Interviewer: What is the target, and where does the binder sit?

Designer: It is a Gene 25-like lysozyme from Pseudovibrio. An antibody Fv covers a patch of helices and adjoining loops. All structures and outcomes here are computed predictions, so real binding may differ.

Interviewer: The target sequence is: MVELEFRKALFQAIHAKSSLKPYLGDPLRVFDGVPRGAQLPYATLETLTTQLLTGHLEEGGRLNGSLGIYSRHSDRSQTLETLSLLNEVLEAGITPPSGLQVAGLTLTETSCRRLADGRTWYGRVKFSVLLQSVEP

The starting antibody, numbered sequentially along each chain, is: VH: QVQLVQSGAEVKKPGASVKVSCKASGYTSIDAHVHWVRQAPGQGLEWMGRIFIKNVRTKYAPRLQDRVTMTRDTSTSTVYMELSSLRSEDTAVYYCAREEDDLSDYWGQGTTVTVSS VL: DVVMTQSPLSLPVTLGQPASISCKSSQSVVNSNGITFLNWFQQRPGQSPRRLIYWASNRDSGVPDRFSGSGSGTDFTLKISRVEAEDVGVYYCMQTFNDPYTFGQGTRLEIK

Folding the sequences together gives this model.
Amino acid sequence: MVELEFRKALFQAIHAKSSLKPYLGDPLRVFDGVPRGAQLPYATLETLTTQLLTGHLEEGGRLNGSLGIYSRHSDRSQTLETLSLLNEVLEAGITPPSGLQVAGLTLTETSCRRLADGRTWYGRVKFSVLLQSVEP
Amino acid sequence: QVQLVQSGAEVKKPGASVKVSCKASGYTSIDAHVHWVRQAPGQGLEWMGRIFIKNVRTKYAPRLQDRVTMTRDTSTSTVYMELSSLRSEDTAVYYCAREEDDLSDYWGQGTTVTVSS
Amino acid sequence: DVVMTQSPLSLPVTLGQPASISCKSSQSVVNSNGITFLNWFQQRPGQSPRRLIYWASNRDSGVPDRFSGSGSGTDFTLKISRVEAEDVGVYYCMQTFNDPYTFGQGTRLEIK
């Protein structure tokens, strides 16, 4: 399944980014499904969806996803620094699913705001990846 | 690519301190960790700790944390490991290992530290 | 501390024959993302350690494909499909799941 292969490659790319360790811990606190009582700061995969271009997923499509960051630092700096590193991971490229290649990657949104609890900073990066079949 | 060159061998007495340097040459980034690993004669490897070069964030092995200090000088691309209150069991080869921001791994040549009375 | 136990500690092998080294951890070294924080190192006589395998099964750049890593949870294996003279040395597994990072005792590979 293209989403599952991409998700795996995304997590591997994030975990390879050792400069995230001062922010997200070692091993990195990056989740798909945040465990109860997760230690801050952490990052999480929020969404990952596929839009088919040809009606067949293995022939290509567009993956849309978002990563969120949660932090209780005194200001936005820790969240922004973590976002910057995640942007670098995405821009360096994610290994495409079998039989596909990345035709383009776009960061469609980056934001950082304090949550309503007045204590938590929330960062988000949204991205879109155009996948195409590898032509022999 | 990246080469790590460590300072030369040292002979110390019990109770003294030693400071080993690890200089990186070639393309280097401040988004890297440097680890220190030691190996007593005829023994295996022991992880001592790490330093993140960009912000000097450190983590030390609990057995050593009251005696080890890691620092860096970005202007010379050099990391230092200092071990105080030396004992004979600290006699070992000390390696620096550089972890780049893409999991690339580079090792220094090792520095022999001998602690004897 | 996570204890890493290797076997055998000494491994004489005939040139061209396969070799297999076992490493067991005292607890799981796999995170919730399915990444296994287990590395394999080679230390040739008189040299610094060199990483061969990261995350249990990924070969580092420049490592020959005769080296392979496998395993999950607590049980790991490094295999050399055909031992060459240059493979003589000591092999270590290491976990990076919990601080402090810990190594196995080492396995000395020798040509008999």

What happens with heavy-chain F52I + light-chain N31Y + light-chain I35V?

Designer: The phenylalanine rests against target S19 and P22, the asparagine hydrogen-bonds to H15, and the isoleucine contacts Q12 and H15. The modelled interface deteriorates sharply. No reliable pose emerges, so the cause is unclear.

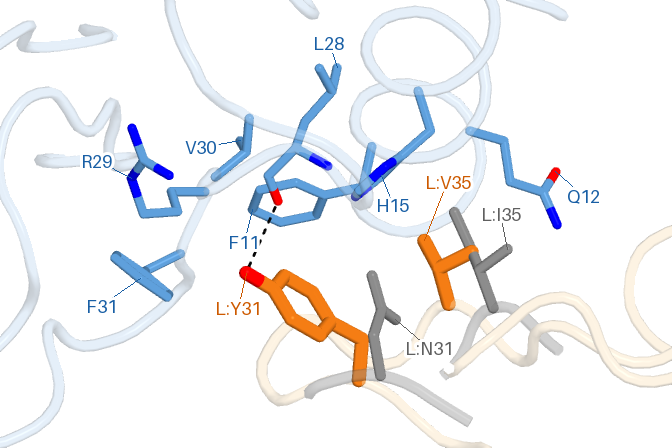
Light-chain N31Y + I35V near target Q12 and H15, with old side chains gray, new ones orange and target residues blue. In every panel, a dashed line is a polar contact in that particular model; some don't hold up in repeat predictions, and the text doesn't count them.

Interviewer: And light-chain F97L?

Designer: The phenylalanine lies against target P27. The modelled interaction gets weaker. Leucine keeps that contact, but a flat aromatic face may suit proline better.

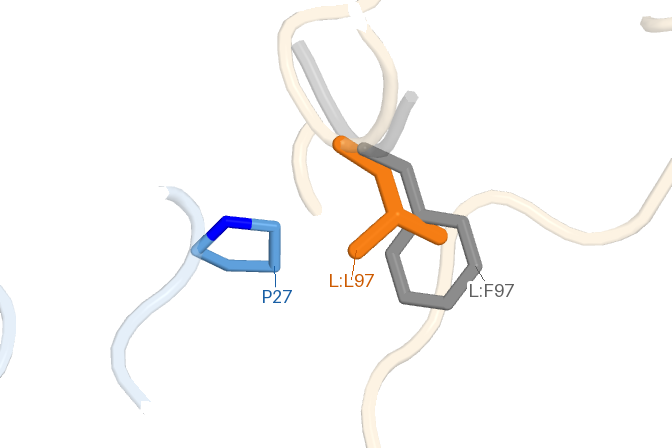
Light-chain F97L beside target P27.

Interviewer: What about heavy-chain D101T + light-chain F37L?

Designer: The aspartate forms a salt bridge with target K17 and hydrogen bonds with S18 and S19; the phenylalanine contacts P27. This pair is predicted to destabilize the complex greatly. The pose becomes uncertain, plausibly through losing the carboxylate, the ring or both.

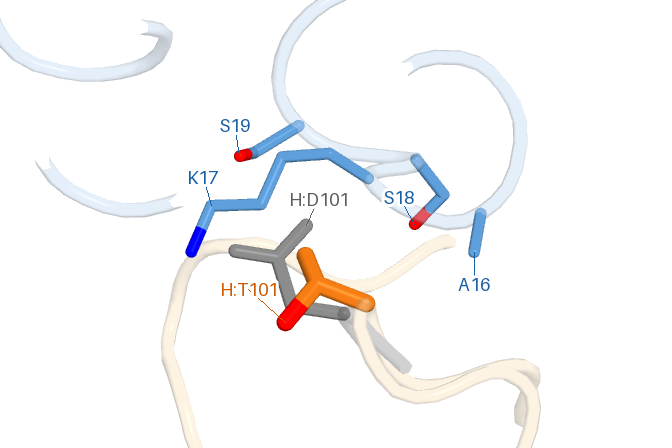
Heavy-chain D101T overlaid on the earlier pose, near target K17, S18 and S19.

Interviewer: And light-chain F37Y alone?

Designer: This adds a hydroxyl to the ring touching target P27. The modelled interaction gets much weaker. Tyrosine keeps that contact and adds a hydrogen bond to target H15, so the contacts don't explain the result.

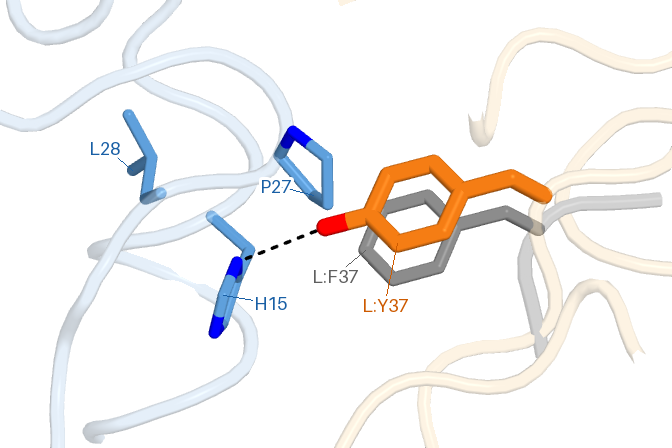
Light-chain F37Y near target H15 and P27.

Interviewer: How does heavy-chain E100N + light-chain Y101N fare?

Designer: The glutamate grazes target S18, while the tyrosine hydrogen-bonds to D26. The modelled interface holds about level, leaving the start as the running best. Neither asparagine makes substantial contact, suggesting that hydrogen bond is dispensable here.

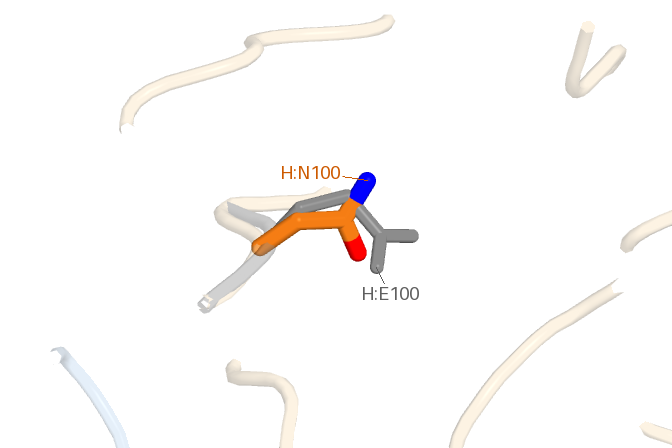
Heavy-chain E100N, with no target residue close enough to draw.

Interviewer: What does heavy-chain D31R do?

Designer: This CDR-H1 aspartate sits against target S19. The mutation is predicted to stabilize the complex, giving a new running best. Arginine keeps that contact, reaches target L85 and forms a salt bridge with E88, probably outweighing repulsion from nearby K17.

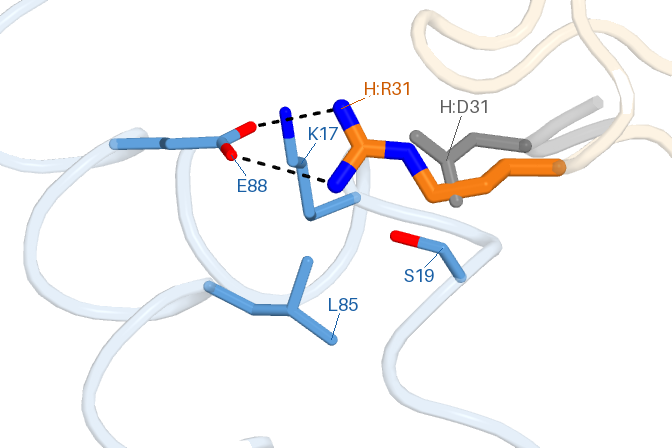
Heavy-chain D31R among target K17, S19, L85 and E88.

Interviewer: From there, what about heavy-chain R31V + K54D + N55M?

Designer: The arginine pairs with target E88 and the lysine with E81, while the asparagine brushes P22. The modelled interface deteriorates severely. No dependable pose remains; removing positive charges and adding a negative one near these glutamates is a plausible cause.

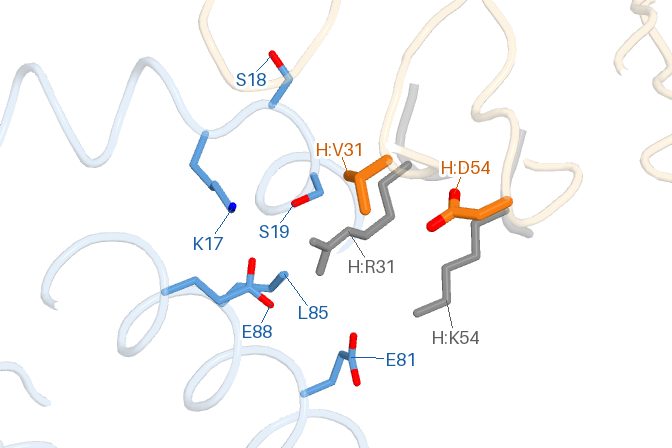
Heavy-chain R31V + K54D overlaid on the earlier pose, near target E81 and E88.

Interviewer: And heavy-chain R57I + D105P?

Designer: The arginine touches target P22 and hydrogen-bonds to its backbone; the aspartate has no consistent target contact. The modelled interaction gets stronger, and both mutations carry forward. Isoleucine keeps only the packing, and proline makes no lasting contact, but heavy-chain H33 and D101 gain hydrogen bonds to target S18. Proline might stiffen CDR-H3, though neither mutation is isolated.

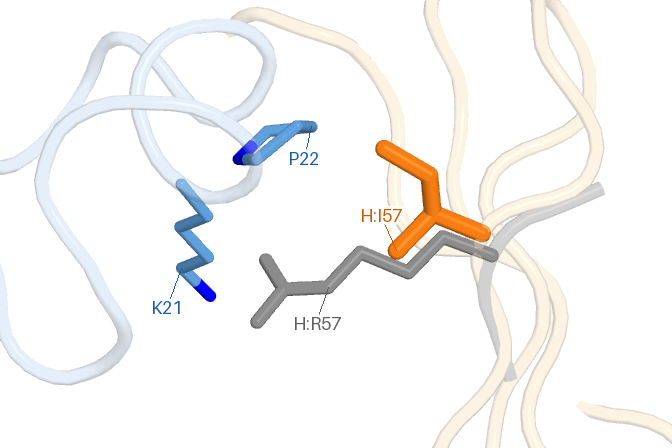
Heavy-chain R57I near target K21 and P22.

Interviewer: What comes of light-chain N31L + Y101W?

Designer: The asparagine hydrogen-bonds to target H15, the tyrosine to D26. Against the running best, the modelled interface deteriorates. Both replacements only skim the target, the pose shifts, and light-chain N33 loses its bond to the target V30 backbone. The original polar contacts may help position the light chain.

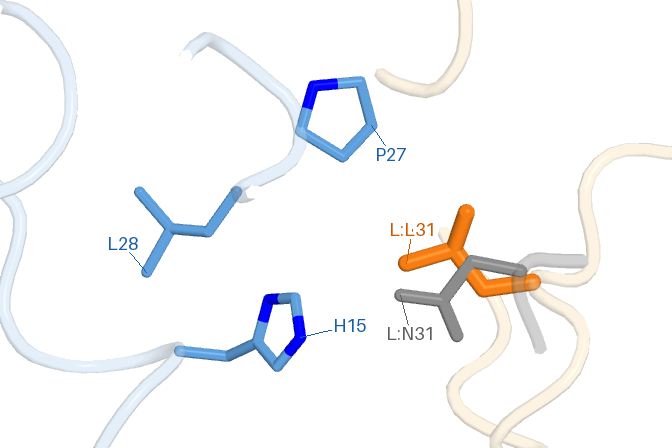
Light-chain N31L near target H15, P27 and L28.

Interviewer: And heavy-chain L103G?

Designer: The leucine rests on target A16. Predicted stability is essentially unchanged, so the running best stays. Glycine makes only glancing contact, while at target S18, heavy-chain E99 gains packing and heavy-chain H33 loses its hydrogen bond. These changes may cancel.

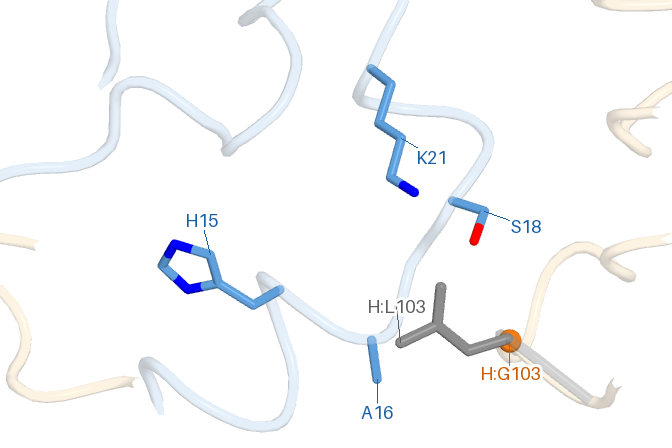
Heavy-chain L103G near target A16 and S18.

Interviewer: How about heavy-chain D101S + light-chain S32V?

Designer: The aspartate engages target K17, S18 and S19; the light-chain serine grazes target V30 and F31. The modelled interaction gets far weaker. Valine settles against target F31, but the new serine scarcely reaches K17. Losing the aspartate's polar network is the likelier cause, though the pair cannot prove it.

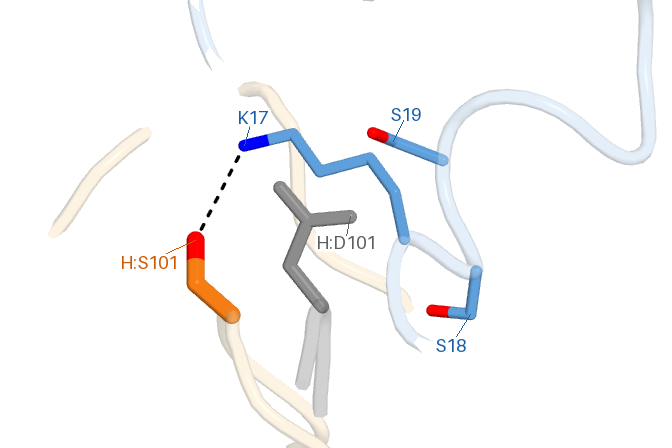
Heavy-chain D101S near target K17, S18 and S19.

Interviewer: What happens with heavy-chain I57Q + heavy-chain L103G + light-chain V29L?

Designer: The isoleucine contacts target P22, the leucine A16, and the valine nothing consistently. The modelled interface improves, and this variant becomes the running best. Glutamine packs against target P22 and restores the backbone hydrogen bond, while the other replacements make little or no contact. Since glycine alone is neutral, the gain probably involves the other mutations or the combination.

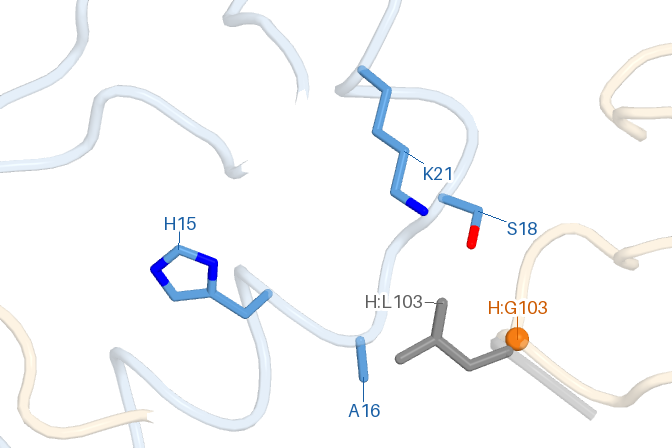
Heavy-chain L103G near target H15, A16, S18 and K21.

Interviewer: And heavy-chain R31S + heavy-chain D101G + light-chain F37V?

Designer: The old residues engage target E88, the K17 to S19 stretch, and P27, respectively. Together the mutations are predicted to destabilize the complex severely. The antibody has no trustworthy placement, perhaps because salt bridges and ring packing vanish together.

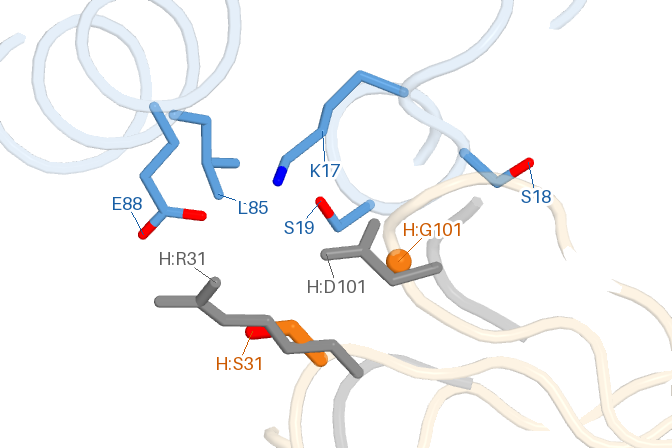
Heavy-chain D101G + R31S overlaid on the earlier pose, near target K17, S19 and E88.

Interviewer: What about heavy-chain H33V + light-chain N31T + light-chain I35M?

Designer: The histidine contacts target S18, K21 and P22, the asparagine bonds to H15, and the isoleucine covers Q12 and H15. The modelled interaction gets weaker. Methionine preserves its predecessor's contacts, but valine disengages and threonine only brushes target P27. Those losses seem to outweigh new backbone hydrogen bonds from CDR-H3.

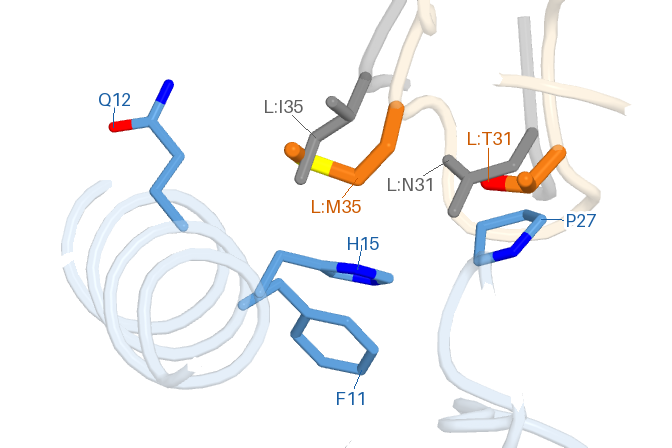
Light-chain I35M + N31T near target Q12, H15 and P27.

Interviewer: And heavy-chain R31K + Q57S?

Designer: The arginine contacts target S19, L85 and E88; the glutamine bonds to P22. The modelled interaction stays about as strong, and neither mutation is kept. Lysine retains the salt bridge to target E88, suggesting charge matters more than shape there. Serine loses contact, perhaps offset by heavy-chain H33 regaining its bond to target S18.

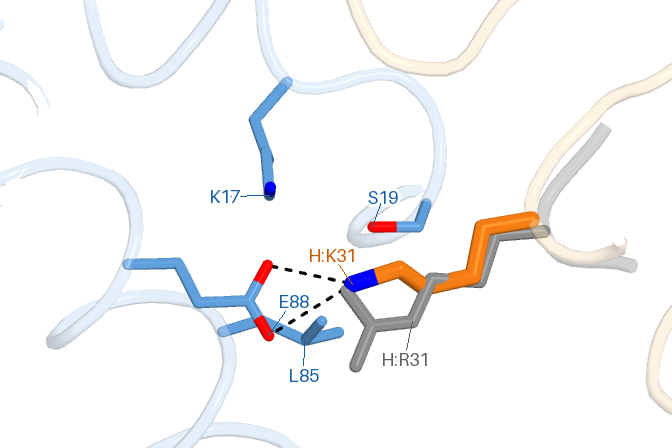
Heavy-chain R31K among target K17, S19, L85 and E88.

Interviewer: Which design is best overall?

Designer: The one carrying heavy-chain D31R + R57Q + L103G + D105P and light-chain V29L, whose modelled interaction is far stronger than the start's. Its sequence is: VH: QVQLVQSGAEVKKPGASVKVSCKASGYTSIRAHVHWVRQAPGQGLEWMGRIFIKNVQTKYAPRLQDRVTMTRDTSTSTVYMELSSLRSEDTAVYYCAREEDDGSPYWGQGTTVTVSS VL: DVVMTQSPLSLPVTLGQPASISCKSSQSLVNSNGITFLNWFQQRPGQSPRRLIYWASNRDSGVPDRFSGSGSGTDFTLKISRVEAEDVGVYYCMQTFNDPYTFGQGTRLEIK

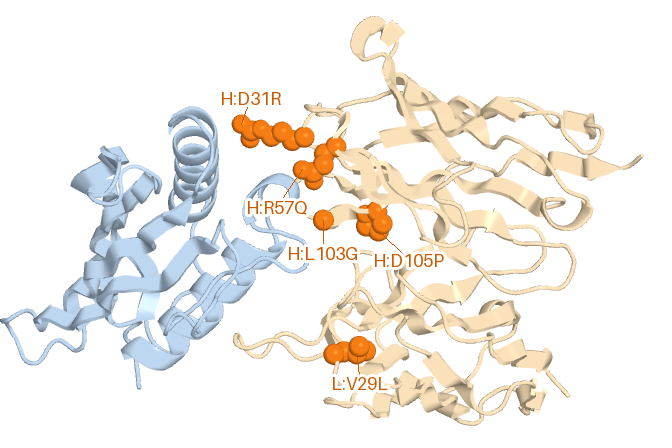
The final complex, with the target pale blue, the binder pale orange and side chains differing from the start as orange spheres.

Interviewer: So what does this target want from a binder?

Designer: The predictions favor a long positive side chain at heavy-chain 31, facing target E88, and phenylalanines at light-chain 37 and 97, near target P27. Single mutations support these choices, although light-chain F97 loses its contact in the final design.

Combined mutations suggest keeping heavy-chain D101 for target K17 to S19, heavy-chain H33 and F52 as rings around target P22, and light-chain N31 as a small polar partner for target H15. Heavy-chain 57 and 103 appear more tolerant.

The predictions argue against acidic residues facing the target's glutamates, trimming away the heavy-chain D101 carboxylate, and tyrosine at light-chain 37, where an extra hydrogen bond accompanies a much weaker modelled interaction.